# Reading a nanobody interface with a DUF6881 protein

The target is a DUF6881 domain-containing protein from Pelagibius; the sequence shown may be a single domain of it.

Target sequence: MTRTYLACLWHHEHPDEPVELYSELDSKRWELRKVEVYRKGHGDVAGPGVQTGDTRLGEAPCPPLEEIAATPELEPRVITKEEFEAVWRRYATSQ

The binder is a 118-residue nanobody, numbered sequentially along its chain, as is the target.

Starting design: QVQLVESGGGLVQPGGSLRLSCVDSRSLSLIAISNWYRQAPGKERELVAALSWDGSTNYADSVKGRFTISRDNAKNTVYLQMRDLKPEDTAVYYCNLEYVYISLRSPWGQGTQVTVSS

Here is the predicted structure of the unmutated complex.
Amino acid sequence: MTRTYLACLWHHEHPDEPVELYSELDSKRWELRKVEVYRKGHGDVAGPGVQTGDTRLGEAPCPPLEEIAATPELEPRVITKEEFEAVWRRYATSQ
Amino acid sequence: QVQLVESGGGLVQPGGSLRLSCVDSRSLSLIAISNWYRQAPGKERELVAALSWDGSTNYADSVKGRFTISRDNAKNTVYLQMRDLKPEDTAVYYCNLEYVYISLRSPWGQGTQVTVSS
């Protein structure tokens, strides 16, 4: 199994920054797909052949979970493929 | 929003040195690329130096061997060490950070003026 799925809550009060992030990572932890969900409830996506809003796949490997969690505003967790796919379907098909 | 503050500029003689600093007020440790740009009057903003997450660097040809970019993650600070300064290095210098994982738009700060004159 070479893929990892992450969800992350991003705690802040800024109106124009995402509050939830979801990532599909390859075996080297490069992002393959990403969903960013905003406080008002809309979301943007990035992946093969699709990109909405300002959401972009990362230009570096995703850090280990504990390194992300060391950032006080971020609350990451590992999720299942099924959980990621549900979020992806919700936001990727709205376009 | 990311809030970036550049400092360390000033007036120096040709051949002099300055170290520029850029502080990220958000204290986010997830930086993929740290950049320094400069803009001289009447010219386009140009990339001067970049430091990637893996430690690799990229420099404009005009500054290679004279400028060094570095980062101190404990202080959330990116540095540009400038040596052997020349009149053509006169510009406002701006930092810009590109983040891992979070798709942040980094607004330009006020910059810091570097003036090299005899």

The target's site combines strand residues, including W10, L21, K34, E36 and L74, with loops around E17 and D54 to P64 and a helix bearing I68. The nanobody starts out reaching it mainly through CDR3. All structures, and all verdicts on binding, come from computation rather than measurement. Each candidate is compared with the working design, the best so far.

## 1. V100A and Y101F

What happens when two neighboring CDR3 side chains are trimmed, by V100A and Y101F?

Result: Predicted binding is improved, and this becomes the working design. A100 keeps target P63 but releases A60. F101 retains the backbone hydrogen bond to target K34 and packing on C8 and C62, exchanging L21 for L6 and I68. A ring without a hydroxyl may suit these nonpolar surroundings, though either swap could be responsible.

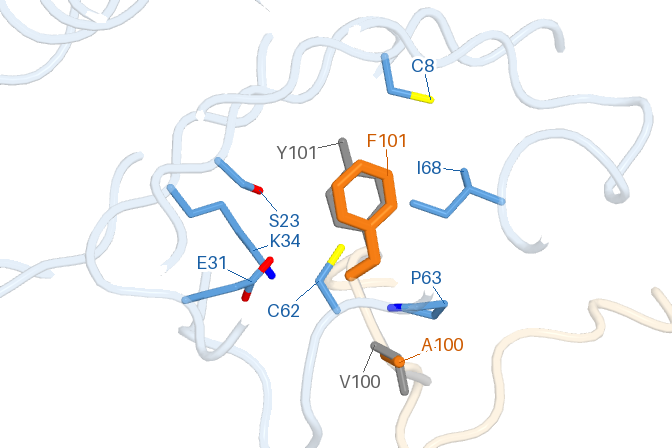
Y101F and V100A near target C8, K34, C62, P63 and I68, with old side chains gray, new ones orange and target residues blue. Here and below, any dashes link polar atoms that lie close in one sampled model; the text counts only contacts that most of the models share.

## 2. L28S and I102V

How do L28S in CDR1 and I102V in CDR3 fare?

Result: The predicted effect is negative. L28 only grazes target W10, T71 and E73, and serine makes no lasting contact. V102 still packs on target W10 and adds L21, so the contacts offer little explanation.

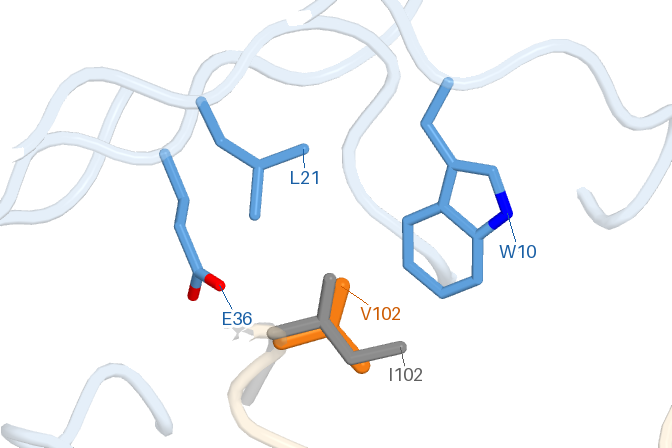
I102V beside target W10, L21 and E36.

## 3. A32P and L104G

What follows from A32P in CDR1 together with L104G in CDR3?

Result: Predicted binding is reduced. L104 lies against target W10 and E17, whereas glycine merely brushes D54. P32 loses alanine's faint touch on target A60. Binder V2 and L28 gain contacts, but these may not repay the missing leucine or proline's backbone constraint.

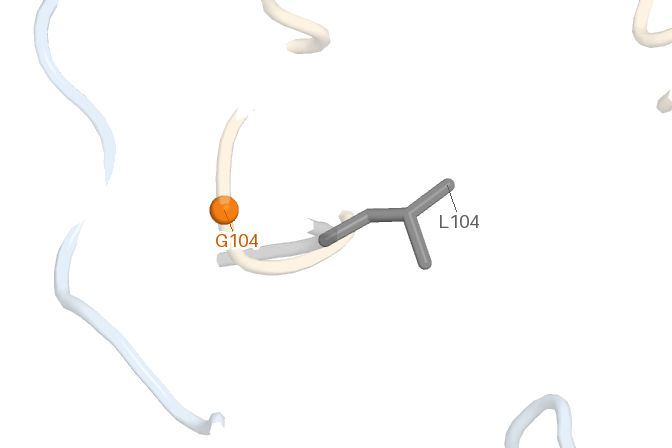
L104G, with the old binder laid onto the new pose and no target residue close enough to draw.

## 4. I33V and L104M

What about two conservative swaps, I33V in CDR1 and L104M?

Result: The pair is predicted to be deleterious. M104 keeps leucine's partners, target W10 and E17. V33 gives up packing on target E59, and W53 in the binder's CDR2 leaves A60. Looser contact with that target loop may matter, even though F101 gains target L21.

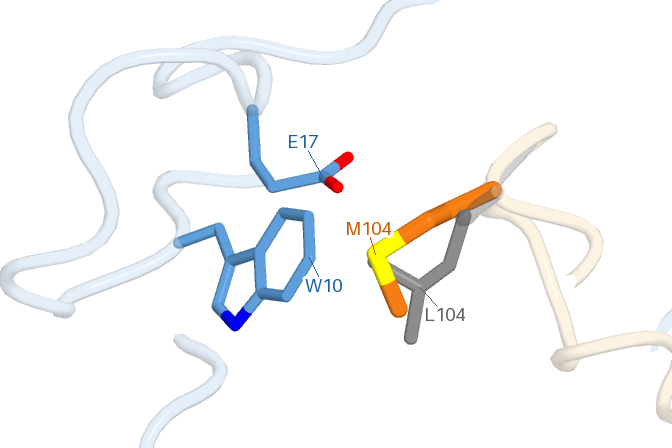
L104M beside target W10 and E17.

## 5. F101Y and I102R

What do F101Y and I102R do at the center of CDR3?

Result: Predicted binding is greatly reduced, with no reliable placement of the binder. Arginine puts a charge where isoleucine packs on target W10. That is a plausible cause, since the starting design accommodates Y101, but it is not tested alone.

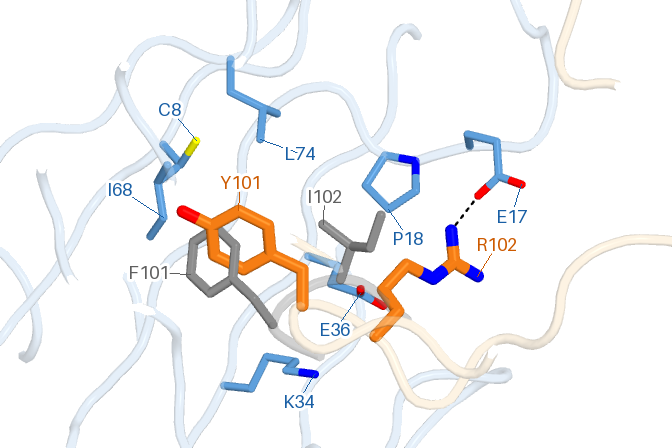
F101Y and I102R among target C8, E17, K34, E36, I68 and L74.

## 6. A100Q and F101A

Suppose bulk moves one position along CDR3, through A100Q and F101A?

Result: The predicted effect is negative. Q100 adds a hydrogen bond to the backbone of target P61, but A101 retains only I68 of the ring's partners. Binder S103 also loses its bonds to target E36. The new polar contact apparently cannot offset these losses.

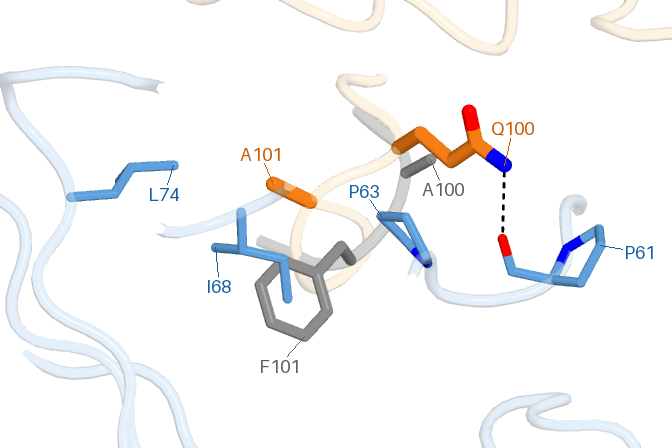
F101A and A100Q near target P61, P63, I68 and L74, with the old binder laid onto the new pose.

## 7. L28M and F101K

How does the interface respond to L28M and F101K?

Result: The pair is predicted to be strongly deleterious, and the complex cannot be modelled with confidence. L28 has only marginal contacts, while F101 sits among target L6, C8, C62 and I68. Burying lysine's charge there seems the likelier problem.

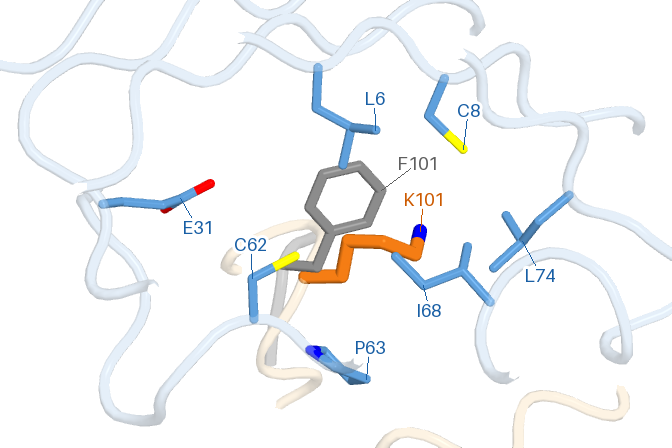
F101K among target L6, C8, C62, I68 and L74.

## 8. A32R and F101L

What comes of pairing A32R with F101L?

Result: Predicted binding is essentially unchanged, and the working design stays. L101 holds target C8 and I68 but loses L6, C62 and the bond to K34. R32 reaches target A60 and P63 and hydrogen-bonds to the P61 backbone. Gains and losses may cancel.

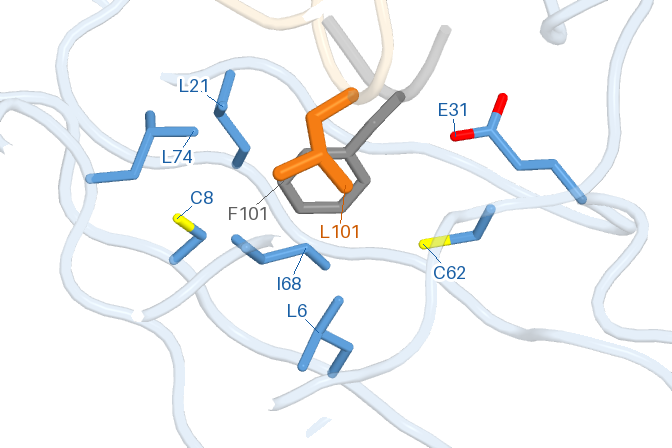
F101L among target L6, C8, L21, C62 and I68.

## 9. L30N and S103Y

What is the effect of L30N in CDR1 with S103Y in CDR3?

Result: Predicted binding is sharply reduced, and no dependable pose emerges. S103 hydrogen-bonds to target E36 and the R56 backbone, in a space that may be too tight for tyrosine. L30N also removes a nonpolar side chain from target P63, so both swaps are suspects.

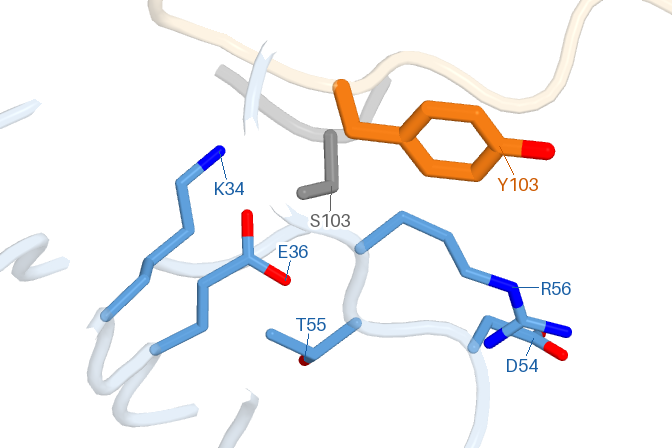
S103Y beside target K34, E36, D54, T55 and R56.

## 10. R26N and S29L

How do two CDR1 swaps, R26N and S29L, play out?

Result: The predicted effect is positive, and both are carried forward. R26's salt bridges to target E17 and E73 disappear, N26 just grazes H14, and L29 has no stable partner. The pose shifts, bringing binder L28 onto target W10 and L74, and L30 onto A70, while W53 leaves A60 and P61. This repacking may outweigh the lost charge pairs.

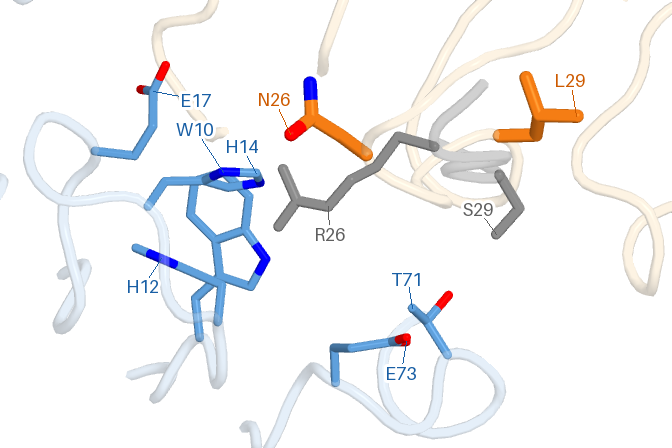
R26N and S29L near target W10, H14, E17, T71 and E73.

## 11. I33L and S103L

What if leucine enters twice, as I33L and S103L?

Result: The predicted effect is strongly negative, leaving no credible pose. I33 packs on target A60, and S103 now bonds to target K34 as well as E36 and R56. Leucine is larger than serine and lacks its hydroxyl, which probably disrupts this network, though I33L may contribute.

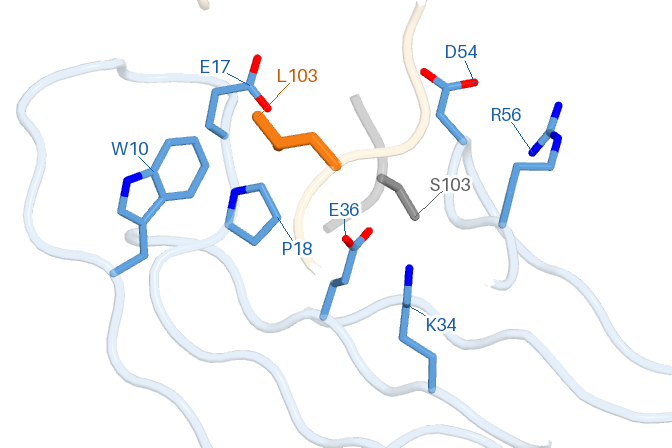
S103L near target K34, E36, D54 and R56.

## 12. S27M and S103D

Where do S27M in CDR1 and S103D lead?

Result: Predicted binding is reduced. D103 keeps the bond to the target's R56 backbone but loses those to K34 and E36, and places its negative charge near E36. Repulsion is a likely cost. M27 loses serine's slight contact with target T71 and E73.

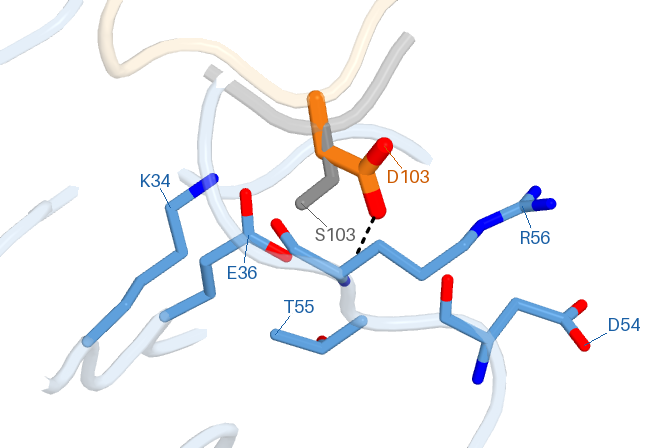
S103D beside target K34, E36 and R56.

## 13. I31V and Y99I

What changes with I31V in CDR1 and Y99I in CDR3?

Result: The pair is predicted to be beneficial and joins the working design. V31 keeps target I68 and L74 but releases P63, and position 99 loses its backbone bond to E59. Binder framework residues Q1 and Q3 gain target H14, and Q3 bonds to E17. The benefit may therefore arise away from the swaps.

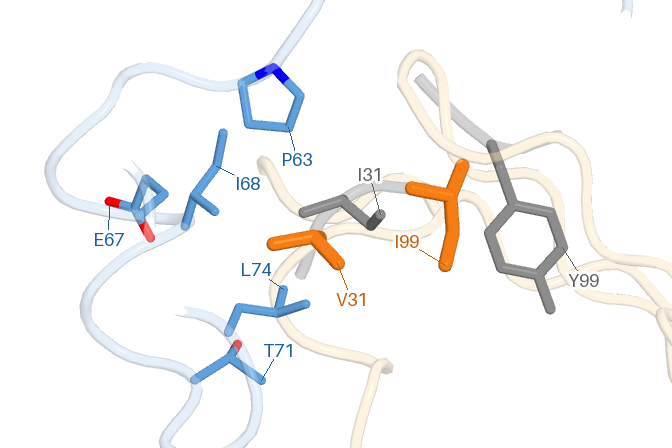
I31V and Y99I, with target P63, E67, I68, T71 and L74.

## 14. F101Y and L104P

How does CDR3 take F101Y combined with L104P?

Result: Predicted binding is greatly reduced, and the binder's position becomes uncertain. F101 now packs on target L21, C62, P63, I68 and L74, and L104 on W10. Proline could distort the loop, and the added hydroxyl could fit poorly; this candidate cannot separate the two.

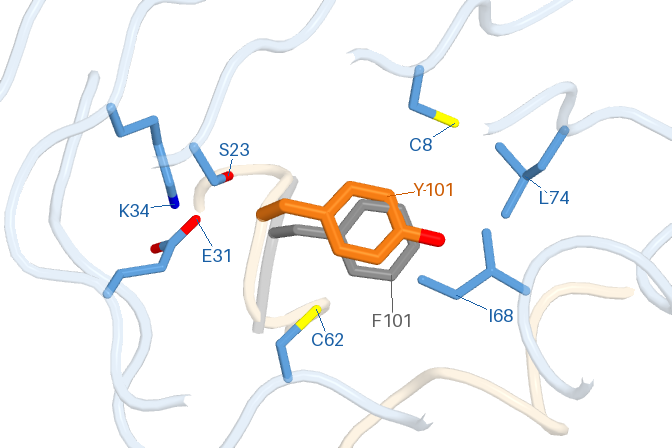
F101Y among target C8, S23, E31, C62, I68 and L74.

## 15. N26R and S106N

What happens when arginine returns through N26R, alongside S106N in CDR3?

Result: The predicted effect is negative. R26 regains a salt bridge to target E17 but lacks N26's hydrogen bond to H14. Binder Q3 and position 106 both lose bonds to E17, and Q1 leaves H14. One charge pair seems a poor trade for that network.

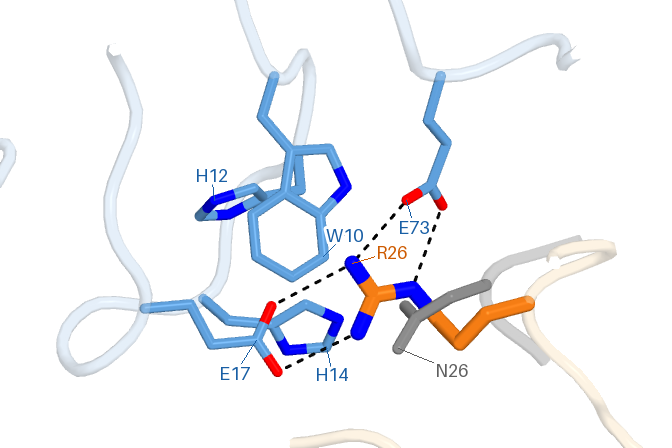
N26R near target W10, H14, E17 and E73.

## 16. L28I and A100G

How much do the small changes L28I and A100G matter?

Result: They are predicted to be deleterious. I28 keeps target W10 but loses L74, as does binder F101. G100 loses alanine's packing on target C62 and its backbone bond to K34. Leucine's shape and alanine's methyl group may both help seat the loops.

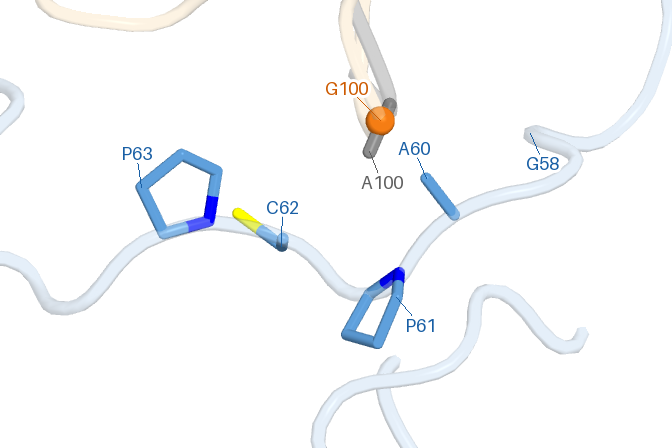
A100G beside target G58, A60, P61, C62 and P63.

## 17. S27Y and A100W

What do two aromatic swaps, S27Y and A100W, bring?

Result: Predicted binding is sharply reduced. Y27 packs on target E73, while W100 spreads across target L6, C62, I68 and their neighbors and bonds to S23. Yet its backbone bond to K34 goes, along with the framework's hold on target H14 and E17. The bulky ring may push the binder out of position.

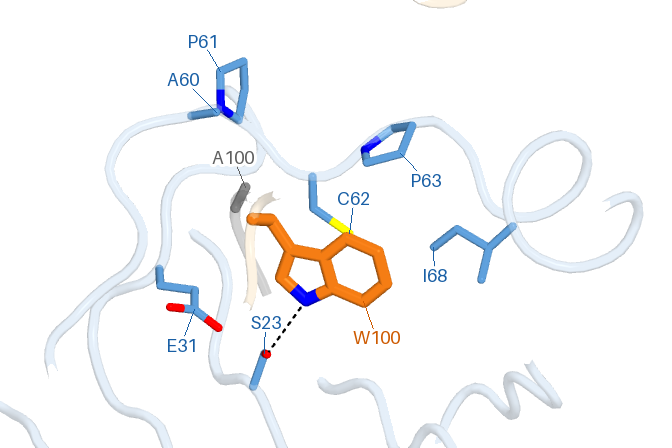
A100W among target S23, E31, C62, P63 and I68.

## 18. A100V and I102L

What results from A100V with I102L?

Result: The predicted effect is strongly negative. V100 keeps the bond to target K34 but packs on G58 and A60 instead of C62, while L102 retains W10 and L21. Binder Q3 loses target H14 and E17. These modest changes do not fully explain so large a drop.

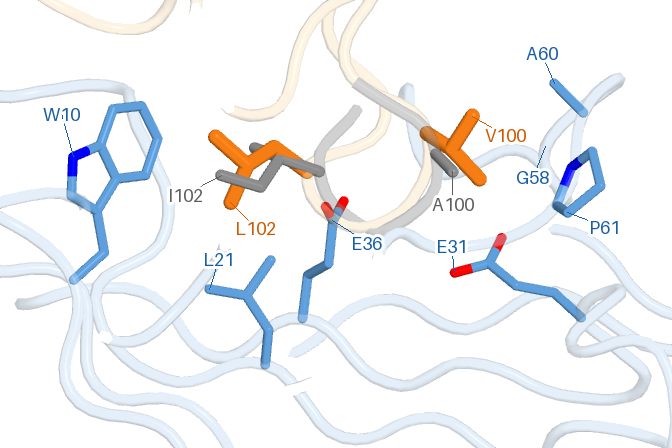
A100V and I102L near target W10, L21, E36, G58 and A60.

## What this target asks of a binder

Candidate 13 is the best overall, with a confidently modelled interface and much better predicted binding than the start. It carries R26N, S29L, I31V, Y99I, V100A and Y101F.

Final design: QVQLVESGGGLVQPGGSLRLSCVDSNSLLLVAISNWYRQAPGKERELVAALSWDGSTNYADSVKGRFTISRDNAKNTVYLQMRDLKPEDTAVYYCNLEIAFISLRSPWGQGTQVTVSS

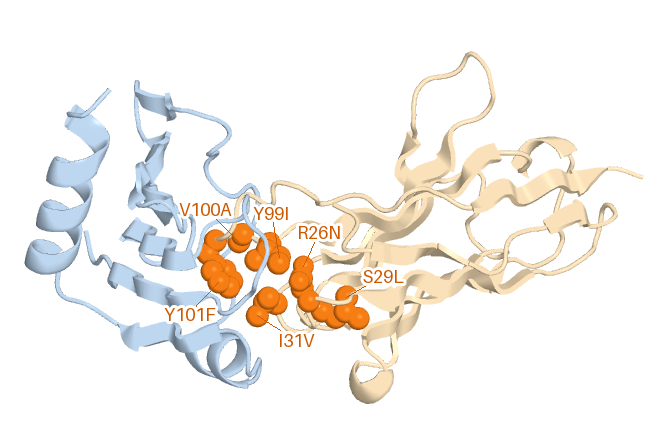
The final complex, with the target pale blue, the binder pale orange and side chains that differ from the start as orange spheres.

Because swaps come in pairs, preferences at single positions are inferences. The predictions favor a CDR3 with small A100 against target C62, and nonpolar F101 among target L21, C62, P63, I68 and L74. Binder I102 and L104 cover target W10. Between them, small, uncharged S103 hydrogen-bonds to target K34, E36 and R56, while binder R105 forms a salt bridge with D54.

Around this core, the models favor nonpolar CDR1 residues, with L28 on target W10 and L74, and V31 on I68 and L74. Binder W53 rests on target P63, P64 and E67. Binder Q1, Q3, N26 and S106 supply a polar rim along target H14 and E17.

The predictions argue against glycine or anything larger than alanine at binder position 100, charge at 101 or 102, bulk or negative charge at 103, and glycine or proline at 104. Even conservative swaps at 102 and 104 appear only in losing pairs. Extra packing or a salt bridge is not favored when it comes at the expense of the surrounding contacts.